# Fitting an antibody Fv to a YraN family protein

This site on a bacterial YraN family protein posed a mixed chemical problem. Its helices and loops set arginines and polar amides among small hydrophobic patches, so a binder had to cover the nonpolar surface without burying charges unpaired.

Target sequence: MAIPVHKGNRGEMEARKVLEAMGLEIHRTGYEGKFQGASDLVLVEDGELKRVDFEVKRTESFRINQYLAQATAAANRSGGIPRILWRRNQADWVSIGWLKDDQEYARAILKQ

Starting Fv: VH: EVQLVESGGGLVQPGGSLRLSCAASGFTISDYDMSWVRQAPGKGLEWVATILGYDGIKYYLDSVKGRFTISRDSSKNTLYLQMNSLRAEDTAVYYCAPESNGYFDYWGQGTLVTVSS VL: DIQMTQSPSSLSASVGDRVTITCKASQNILQALAWYQQKPGKAPKTLIYLADDLHTGVPSRFSGSGSGTDFTLTISSLQPEDFATYFCLQYFTPSPTFGQGTKVEIK

Predicted complex (target, then binder):
């Protein structure tokens, strides 16, 4: 069974470029898009067990409860920090996460 | 076409060992989190183990920790469950399942493991 | 550990009936909940993920609702092929857990 590539791939590629321009090592999970969930972008740091799991959404409306649940469940399994990257058409990316994770997230993004 | 074929089940005495295999086709196994889920005859479903796709981190049900080992061979596109020190309560049909962000998206047909003296 | 309590354990219904099955989590799981259908001798089939999103190919008579700890699966008009056992699954934690199941039988 051939599974067609979903249009959501453009949003993930777009977000990946922004993150890599910040100097981050980004891996993409679910690359082939064979199953219902969208692929995720994962920040991986050398020698660290924790990483950031980015849930990427390019949608005109923001479904905070669902997006946060999806990001948090994925991060709980990986041991990483959940983060949502969301944008509307013709708008900049917004990064959304749990307040309790902000210090660790900032350290991971700044590589300090 | 996605296919998952479990094998390696059978009858074994308590304290014995078995290795289950799940041959996957239609997708690349190492690109996904992969799990084993079991169901005792006439009973409910129970998650057993997961191996994460990219980095290979493993999680186990507490009652199987130290006895079972999940692993994969990317060159054969096959998931494994090595089961040692088997107990009667391990008797179940064992399903192989890829995960989509933590839930089990597609299931194999299962393979029966019977642990009986 | 998050415990999932499913109600009822079984029910009898007629074709065309509206069926409601509930699942209660021992802790807040946001919307990290899935529903499965299993027929005798078969592997489970995914119906709903993220509490209320319909999986590909699942008929629209199935719907899910809930967030936090209380979740509901609804079949709006029961069909003959819907007689099965239904399970909820929390996947909020690294150790996902299933409800005990609800058997839906023909009256």
């Amino acid at each position: 069974m051939a599974i067609p590539v979903h249009k959501g791939n453009r949003g993930e590629m777009e977000a990946r470029k922004v993150l890599e321009a910040m100097g981050l090592e980004i891996h993409r999970t679910g690359y082939e898009g064979k199953f219902q969930g969208a692929s995720d972008l994962v920040l991986v740091e050398d020698g660290e067990l924790k990483r950031v799991d980015f849930e990427v959404k390019r949608t005109e409306s923001f479904r905070i409860n669902q997006y946060l649940a999806q990001a948090t469940a994925a991060a709980n399994r990986s041991g990483g920090i959940p983060r949502i990257l969301w944008r509307r058409n013709q708008a900049d990316w917004v990064s959304i996460g749990w307040l309790k994770d902000d210090q660790e997230y900032a350290r991971a993004i700044l590589k300090q | 076409e996605v296919q998952l074929v479990e094998s390696g089940g059978g009858l074994v005495q308590p304290g014995g060992s078995l290795r289950l295999s799940c041959a996957a086709s239609g997708f690349t196994i190492s690109d996904y989190d992969m799990s084993w889920v079991r169901q005792a005859p006439g009973k409910g479903l129970e998650w057993v183990a997961t191996i994460l796709g990219y980095d290979g981190i493993k999680y186990y049900l507490d009652s199987v920790k130290g006895r079972f080992t999940i692993s994969r061979d990317s060159s054969k596109n096959t998931l494994y469950l090595q089961m040692n020190s088997l107990r009667a309560e391990d008797t179940a049909v064992y399903y192989c399942a890829p995960e989509s962000n933590g839930y089990f998206d597609y299931w194999g047909q299962g393979t029966l493991v019977t642990v009986s003296s | 550990d998050i415990q999932m309590t499913q109600s009822p354990s079984s029910l009898s219904a007629s074709v065309g009936d509206r069926v409601t099955i509930t699942c209660k989590a021992s802790q807040n799981i946001l919307q990290a909940l899935a529903w499965y259908q299993q027929k005798p001798g078969k592997a489970p089939k995914t119906l709903i993920y993220l509490a209320d999103d319909l999986h590909t190919g699942v008929p629209s008579r199935f719907s899910g609702s809930g967030s936090g700890t209380d979740f509901t699966l609804t079949i709006s008009s029961l069909q003959p092929e819907d007689f099965a056992t239904y399970f909820c699954l929390q996947y909020f934690t690294p150790s996902p857990t299933f409800g005990q199941g609800t058997k839906v039988e023909i009256k």

The structures and the effect of every change were inferred from computational predictions, not measured. Binder residues are marked HC (heavy chain) or LC (light chain), and unmarked residues belong to the target. Numbering is sequential along each chain, and the template is the best design at each point.

## 1. HC K58T + LC Q31M

This mutant scored above the starting design and became the template. In CDR-L1, LC Gln31 had hydrogen-bonded to the Gln66 backbone, whereas methionine lay against Asn65 and Gln66. HC position 58, in CDR-H2, made no lasting contact either way. The pose shifted: HC Asp33 gained a salt bridge to Arg77, while some heavy-chain contacts with Phe35 and Gly30 disappeared. The benefit may have come from this rearrangement as much as from local packing.

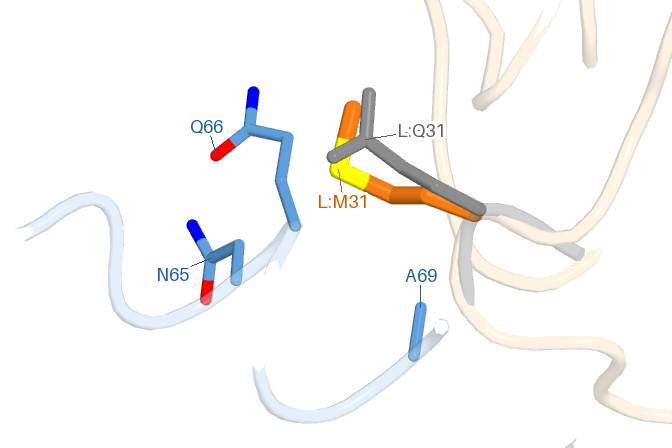
LC Q31M, with the old side chain gray, the new one orange, and target Asn65, Gln66 and Ala69 blue. Here and below, any dashes link polar atoms that lie close in one sampled model; only those that persist from model to model count as bonds in the text.

## 2. HC D105L + LC L50Q

Predicted affinity fell sharply, and no reliable pose emerged. LC Leu50 in CDR-L2 had rested on Gln70, while HC Asp105 in CDR-H3 had no stable partner. A polar amide may have served poorly in place of leucine's packing surface, though either change could have been responsible.

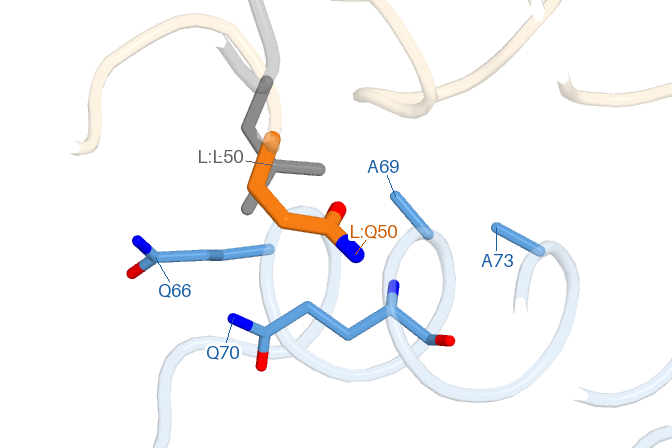
LC L50Q beside target Gln66, Ala69, Gln70 and Ala73.

## 3. HC L52V + HC Y54N

These CDR-H2 changes came out far behind in the prediction, with no dependable placement. HC Leu52 had packed against Arg77, and HC Tyr54 had grazed His27, Val44 and Arg51. Shortening both side chains plausibly left the loop unable to cover this surface.

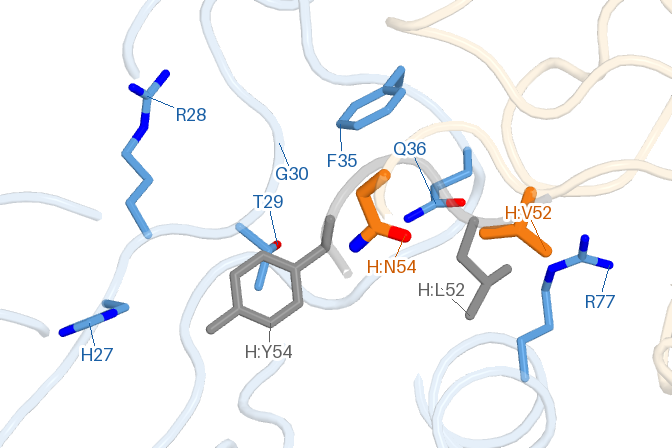
HC L52V + HC Y54N with target His27, Thr29 and Arg77.

## 4. HC D33A + LC P94V

The pair scored far below the template and could not be placed with confidence. Alanine removed the CDR-H1 carboxylate that had paired with Arg77. Valine replaced a rigid CDR-L3 proline that had lain against Asn76 and Arg77. Both changes affected partners of the same arginine, and their costs could not be separated.

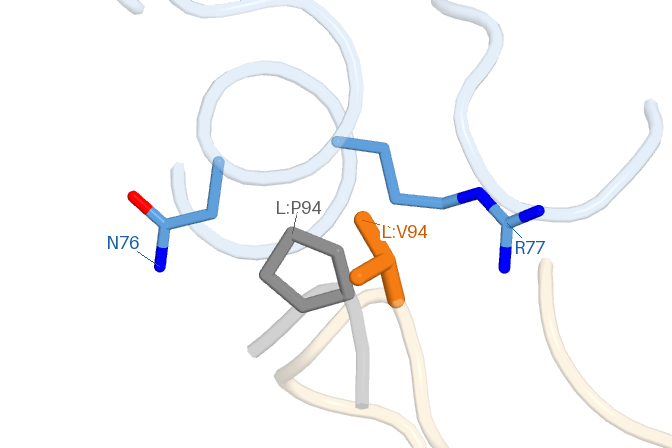
LC P94V next to target Asn76 and Arg77.

## 5. HC Y32D + HC L52D + HC Y54H

A large fall in predicted affinity followed, leaving the pose uncertain. In CDR-H1, HC Tyr32 had hydrogen-bonded to the Lys34 backbone and packed against Lys34 and Phe35. HC Leu52 had covered part of Arg77, with HC Tyr54 lightly touching the His27 patch. Lost hydrophobic surface probably outweighed any benefit from another acid near Arg77.

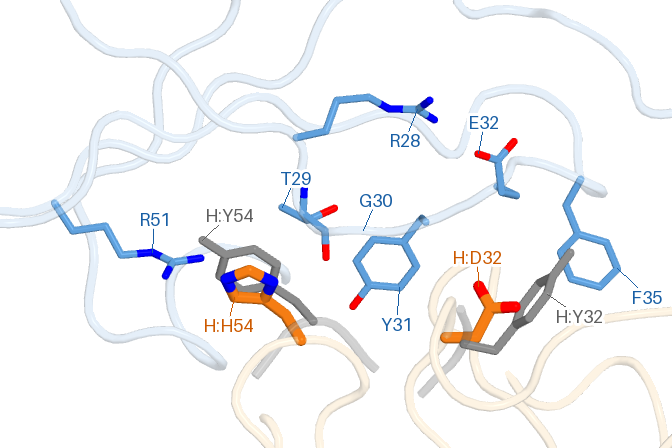
HC Y32D + HC Y54H, laid onto the template's pose, near target Thr29, Phe35 and Arg51.

## 6. LC L30I + LC M31K

This CDR-L1 mutant fell far behind in the prediction and had no trustworthy pose. LC Leu30 had fitted against Ala69, Thr72 and Trp98, and LC Met31 against Asn65 and Gln66. Isoleucine's branching near the backbone may have spoiled the fit, or lysine may have introduced an unpaired charge.

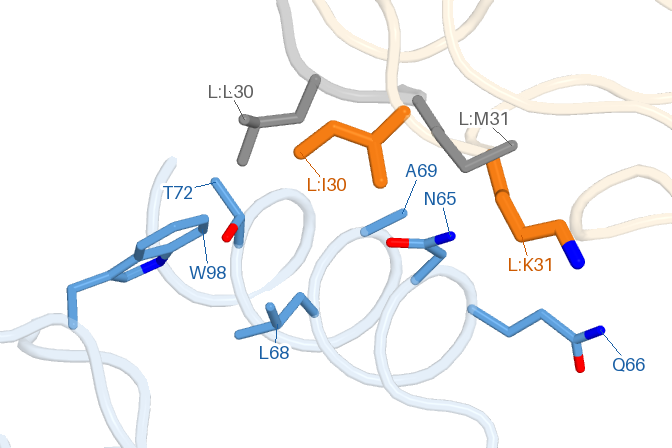
LC L30I + LC M31K facing target Asn65, Gln66, Ala69, Thr72 and Trp98.

## 7. HC N101W + HC D105M

The two CDR-H3 changes scored below the template. HC Asn101 had contacted Ala38, whereas tryptophan leaned on Gln70. HC Met105 only brushed Gln36, where aspartate had held no steady contact. Meanwhile, HC Asp33 lost its Arg77 salt bridge and HC Ser100 left Phe35, suggesting that the added bulk disturbed neighbouring interactions.

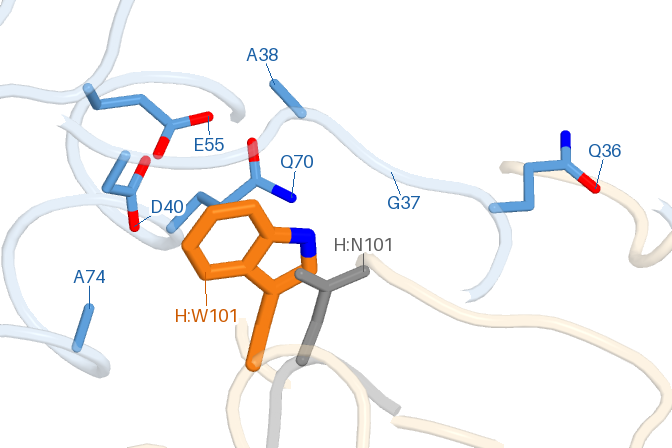
HC N101W among target Gln36, Gly37, Ala38 and Gln70.

## 8. HC Y54F + LC S95T + LC P96E

Predicted affinity rose, and all three changes were carried forward. Without the tyrosine hydroxyl, HC Phe54 went from glancing contact to packing against His27, Thr29 and Arg51. In CDR-L3, LC Glu96 formed a salt bridge with Arg77 where proline had made no stable contact, and LC position 95 remained unengaged. Closer aromatic packing and the new charge pair were both plausible contributors, despite HC Ser100 losing Phe35.

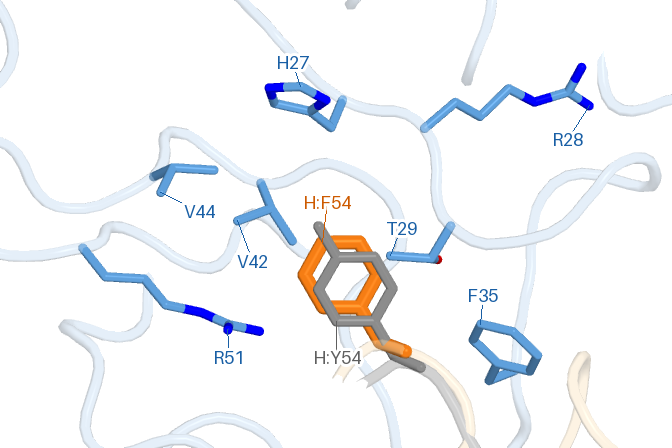
HC Y54F with target His27, Thr29, Val42, Val44 and Arg51.

## 9. HC N101G + HC F104P

This CDR-H3 pair came out ahead in the prediction and became the template. HC Asn101 had skimmed Gln36, Gly37 and Gln70, while glycine skimmed only Gly37. Neither residue at HC position 104 engaged the target. However, the HC Gly102 backbone gained a hydrogen bond to Arg77. Glycine's freedom and proline's constraint may together have reshaped the loop.

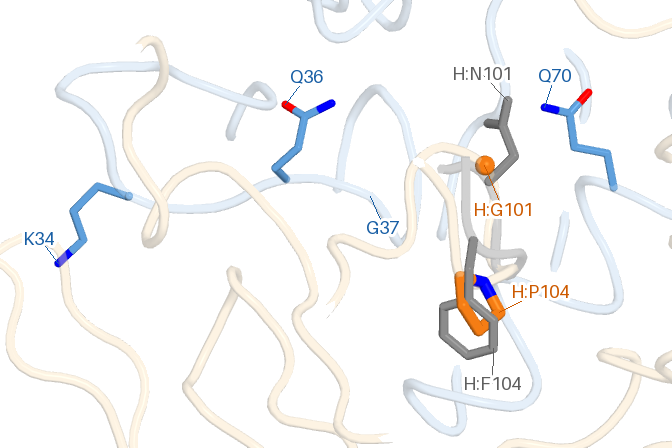
HC N101G + HC F104P near target Lys34, Gln36, Gly37 and Gln70.

## 10. HC Y32R + HC Y59M

The mutant scored about level with the template, which was kept. HC Arg32 packed against Phe35, which tyrosine by now only grazed. In CDR-H2, methionine gave up HC Tyr59's hydrogen bond to the Arg77 backbone and most of its packing. HC Gly102 and LC Glu96 also lost their bonds to Arg77, while HC Asp31 gained contact with Gly30. Gains and losses apparently cancelled.

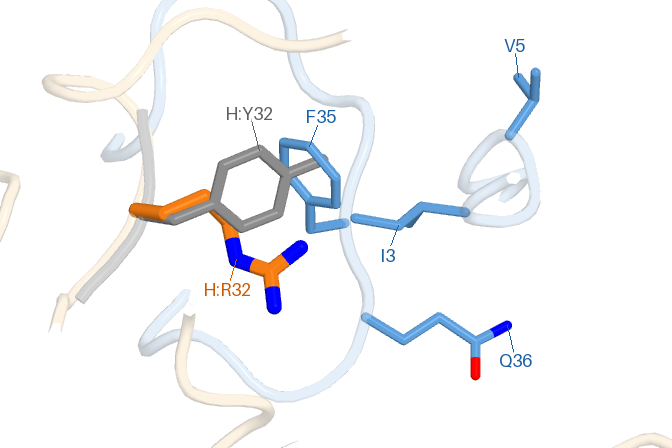
HC Y32R beside target Ile3, Val5, Phe35 and Gln36.

## 11. HC T50Y + LC A32L

Predicted affinity dropped steeply. Both original residues had made only faint contact. The new CDR-H2 tyrosine packed against and hydrogen-bonded to Arg77, and the CDR-L1 leucine pressed on Ala69 and Ala73, while HC Glu99 lost its Arg77 salt bridge. Crowding was possible, but the contacts did not explain so large a fall.

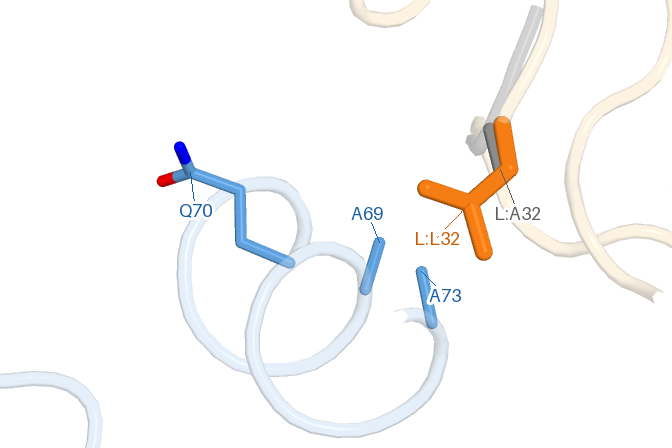
LC A32L opposite target Ala69, Gln70 and Ala73.

## 12. HC S30Y + HC E99S + HC Y106D

Predicted affinity barely moved, so the template stayed. HC position 30 in CDR-H1 had no steady partner before or after. In CDR-H3, HC Ser99 gave up the Arg77 salt bridge, and HC Asp106 contacted Phe35 where tyrosine had covered Met1 and Ile3. HC Gly102 and LC Glu96 also lost their bonds to Arg77. The contacts left unclear why these losses cost so little.

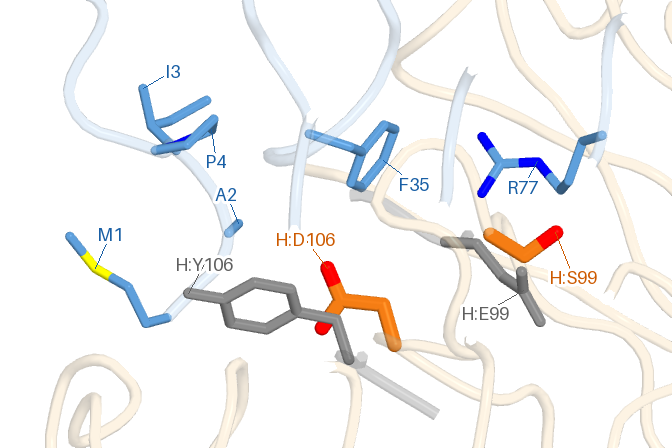
HC E99S + HC Y106D with target Met1, Ile3, Phe35 and Arg77.

## 13. HC E99Y + HC Y106T + LC Y91D

This combination scored far below the template and yielded no convincing pose. HC Glu99 had paired with Arg77, HC Tyr106 had covered Met1 and Ile3, and LC Tyr91 in CDR-L3 had brushed Ala73. Mutant 12 had tolerated replacing the first two, so suspicion fell on bulk at HC position 99 or a charge near nonpolar Ala73.

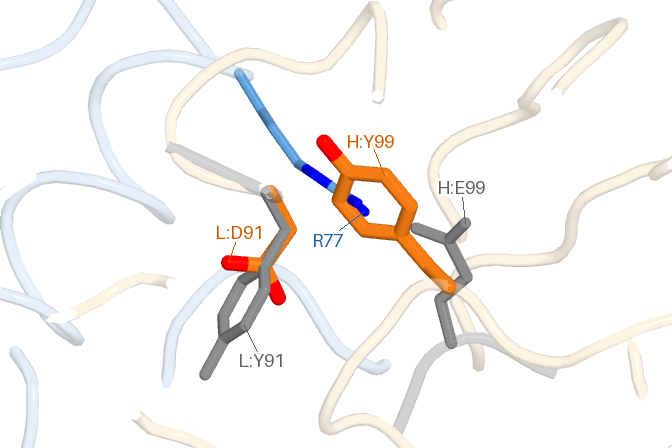
HC E99Y + LC Y91D, laid onto the template's pose, with target Arg77.

## 14. HC Y32H + LC E96D

The prediction was roughly a tie, and neither change was kept. Histidine packed against Phe35 more fully than tyrosine had, and the shorter LC Asp96 still paired with Arg77. That arginine lost its bridge to HC Asp33 but gained hydrogen bonds from the LC Tyr91 and LC Thr93 backbones, suggesting that its partners were partly interchangeable.

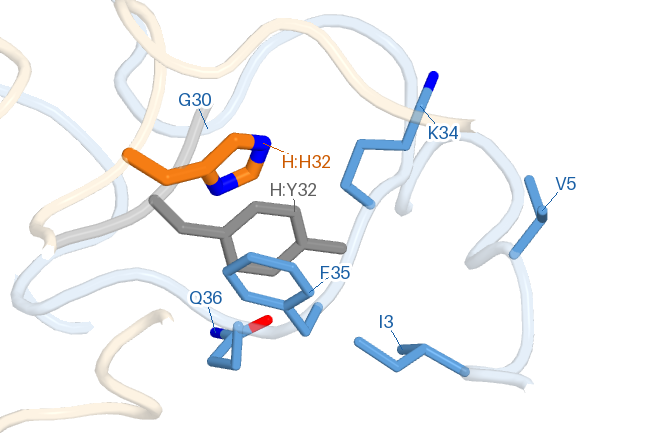
HC Y32H near target Gly30, Lys34, Phe35 and Gln36.

## 15. HC G102R + LC L50F

With these changes the design came out far behind in the prediction, its pose unresolved. The HC Gly102 backbone had bonded to Arg77, so arginine there probably brought bulk and like charge too close. Phenylalanine may also have fitted poorly where LC Leu50 had met Gln70.

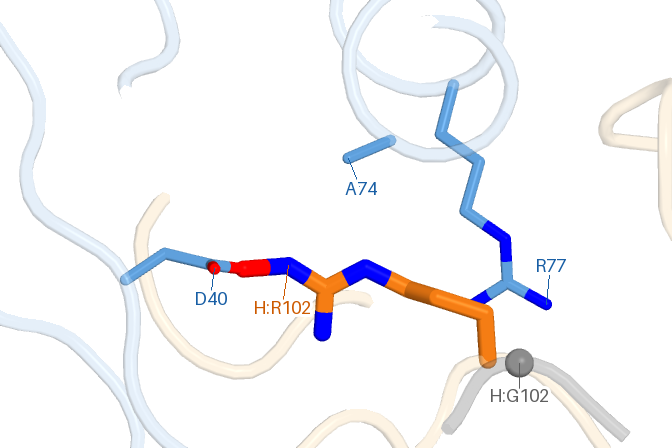
HC G102R with target Asp40, Ala74 and Arg77.

## 16. HC D33S + HC G53R

Predicted affinity held about steady, and the template was retained. HC Ser33 touched Arg77 without the former salt bridge. Replacing an unengaged CDR-H2 glycine, HC Arg53 paired with Asp40, hydrogen-bonded to Thr29 and made a backbone-to-backbone bond with Arg77. The pose shifted, costing HC Tyr59 its hydrogen bond and HC Phe54 its Val44 contact. The new interactions seemed only to offset those lost.

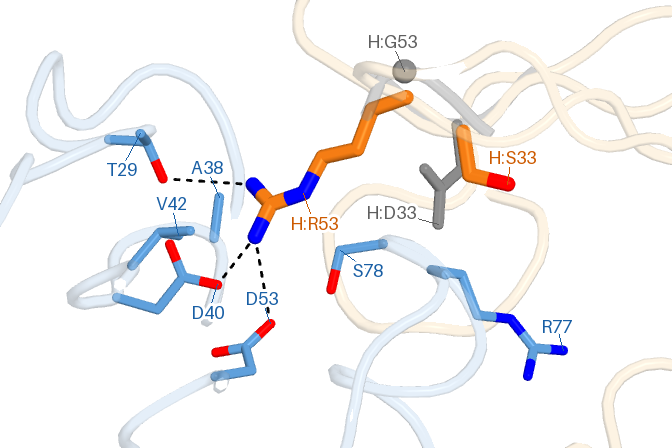
HC D33S + HC G53R, with the template laid onto the new pose, near target Thr29, Asp40, Arg77 and Ser78.

## The resulting design and what the target favored

Mutant 9 was the best overall, scoring far above the start with a moderately confident predicted interface. It carried HC Y54F + K58T + N101G + F104P and LC Q31M + S95T + P96E.

Final Fv: VH: EVQLVESGGGLVQPGGSLRLSCAASGFTISDYDMSWVRQAPGKGLEWVATILGFDGITYYLDSVKGRFTISRDSSKNTLYLQMNSLRAEDTAVYYCAPESGGYPDYWGQGTLVTVSS VL: DIQMTQSPSSLSASVGDRVTITCKASQNILMALAWYQQKPGKAPKTLIYLADDLHTGVPSRFSGSGSGTDFTLTISSLQPEDFATYFCLQYFTPTETFGQGTKVEIK

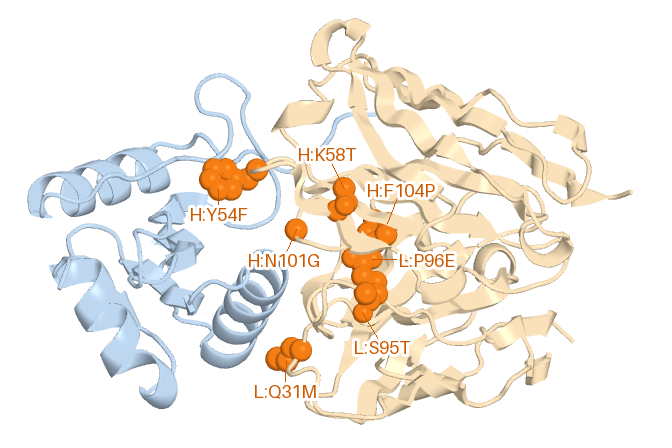
The final complex, with the target pale blue, the binder pale orange and the side chains that differ from the start as orange spheres.

The predictions favored surrounding Arg77 from both chains. HC Asp33, HC Glu99 and LC Glu96 supplied acids, HC Leu52, HC Tyr59 and LC Pro94 supplied packing, and HC Gly102 offered its backbone. Individual salt bridges could be lost when other changes accompanied them.

Around this centre, the predictions favored a nonpolar ring at HC position 54 against His27, Val42, Val44 and Arg51, and aliphatic side chains at LC positions 30, 31 and 50 along the helix. Acids at HC position 55 and LC positions 52 and 53 paired with Arg51 and Arg63 respectively, but were never varied.

Because changes always came in groups, single-position lessons remained inferences. On that basis, the predictions favored keeping the packing leucines, avoiding bulk at HC positions 50, 99, 101 and 102 and LC position 32, and not trading hydrophobic contacts along the helix for polar or charged ones.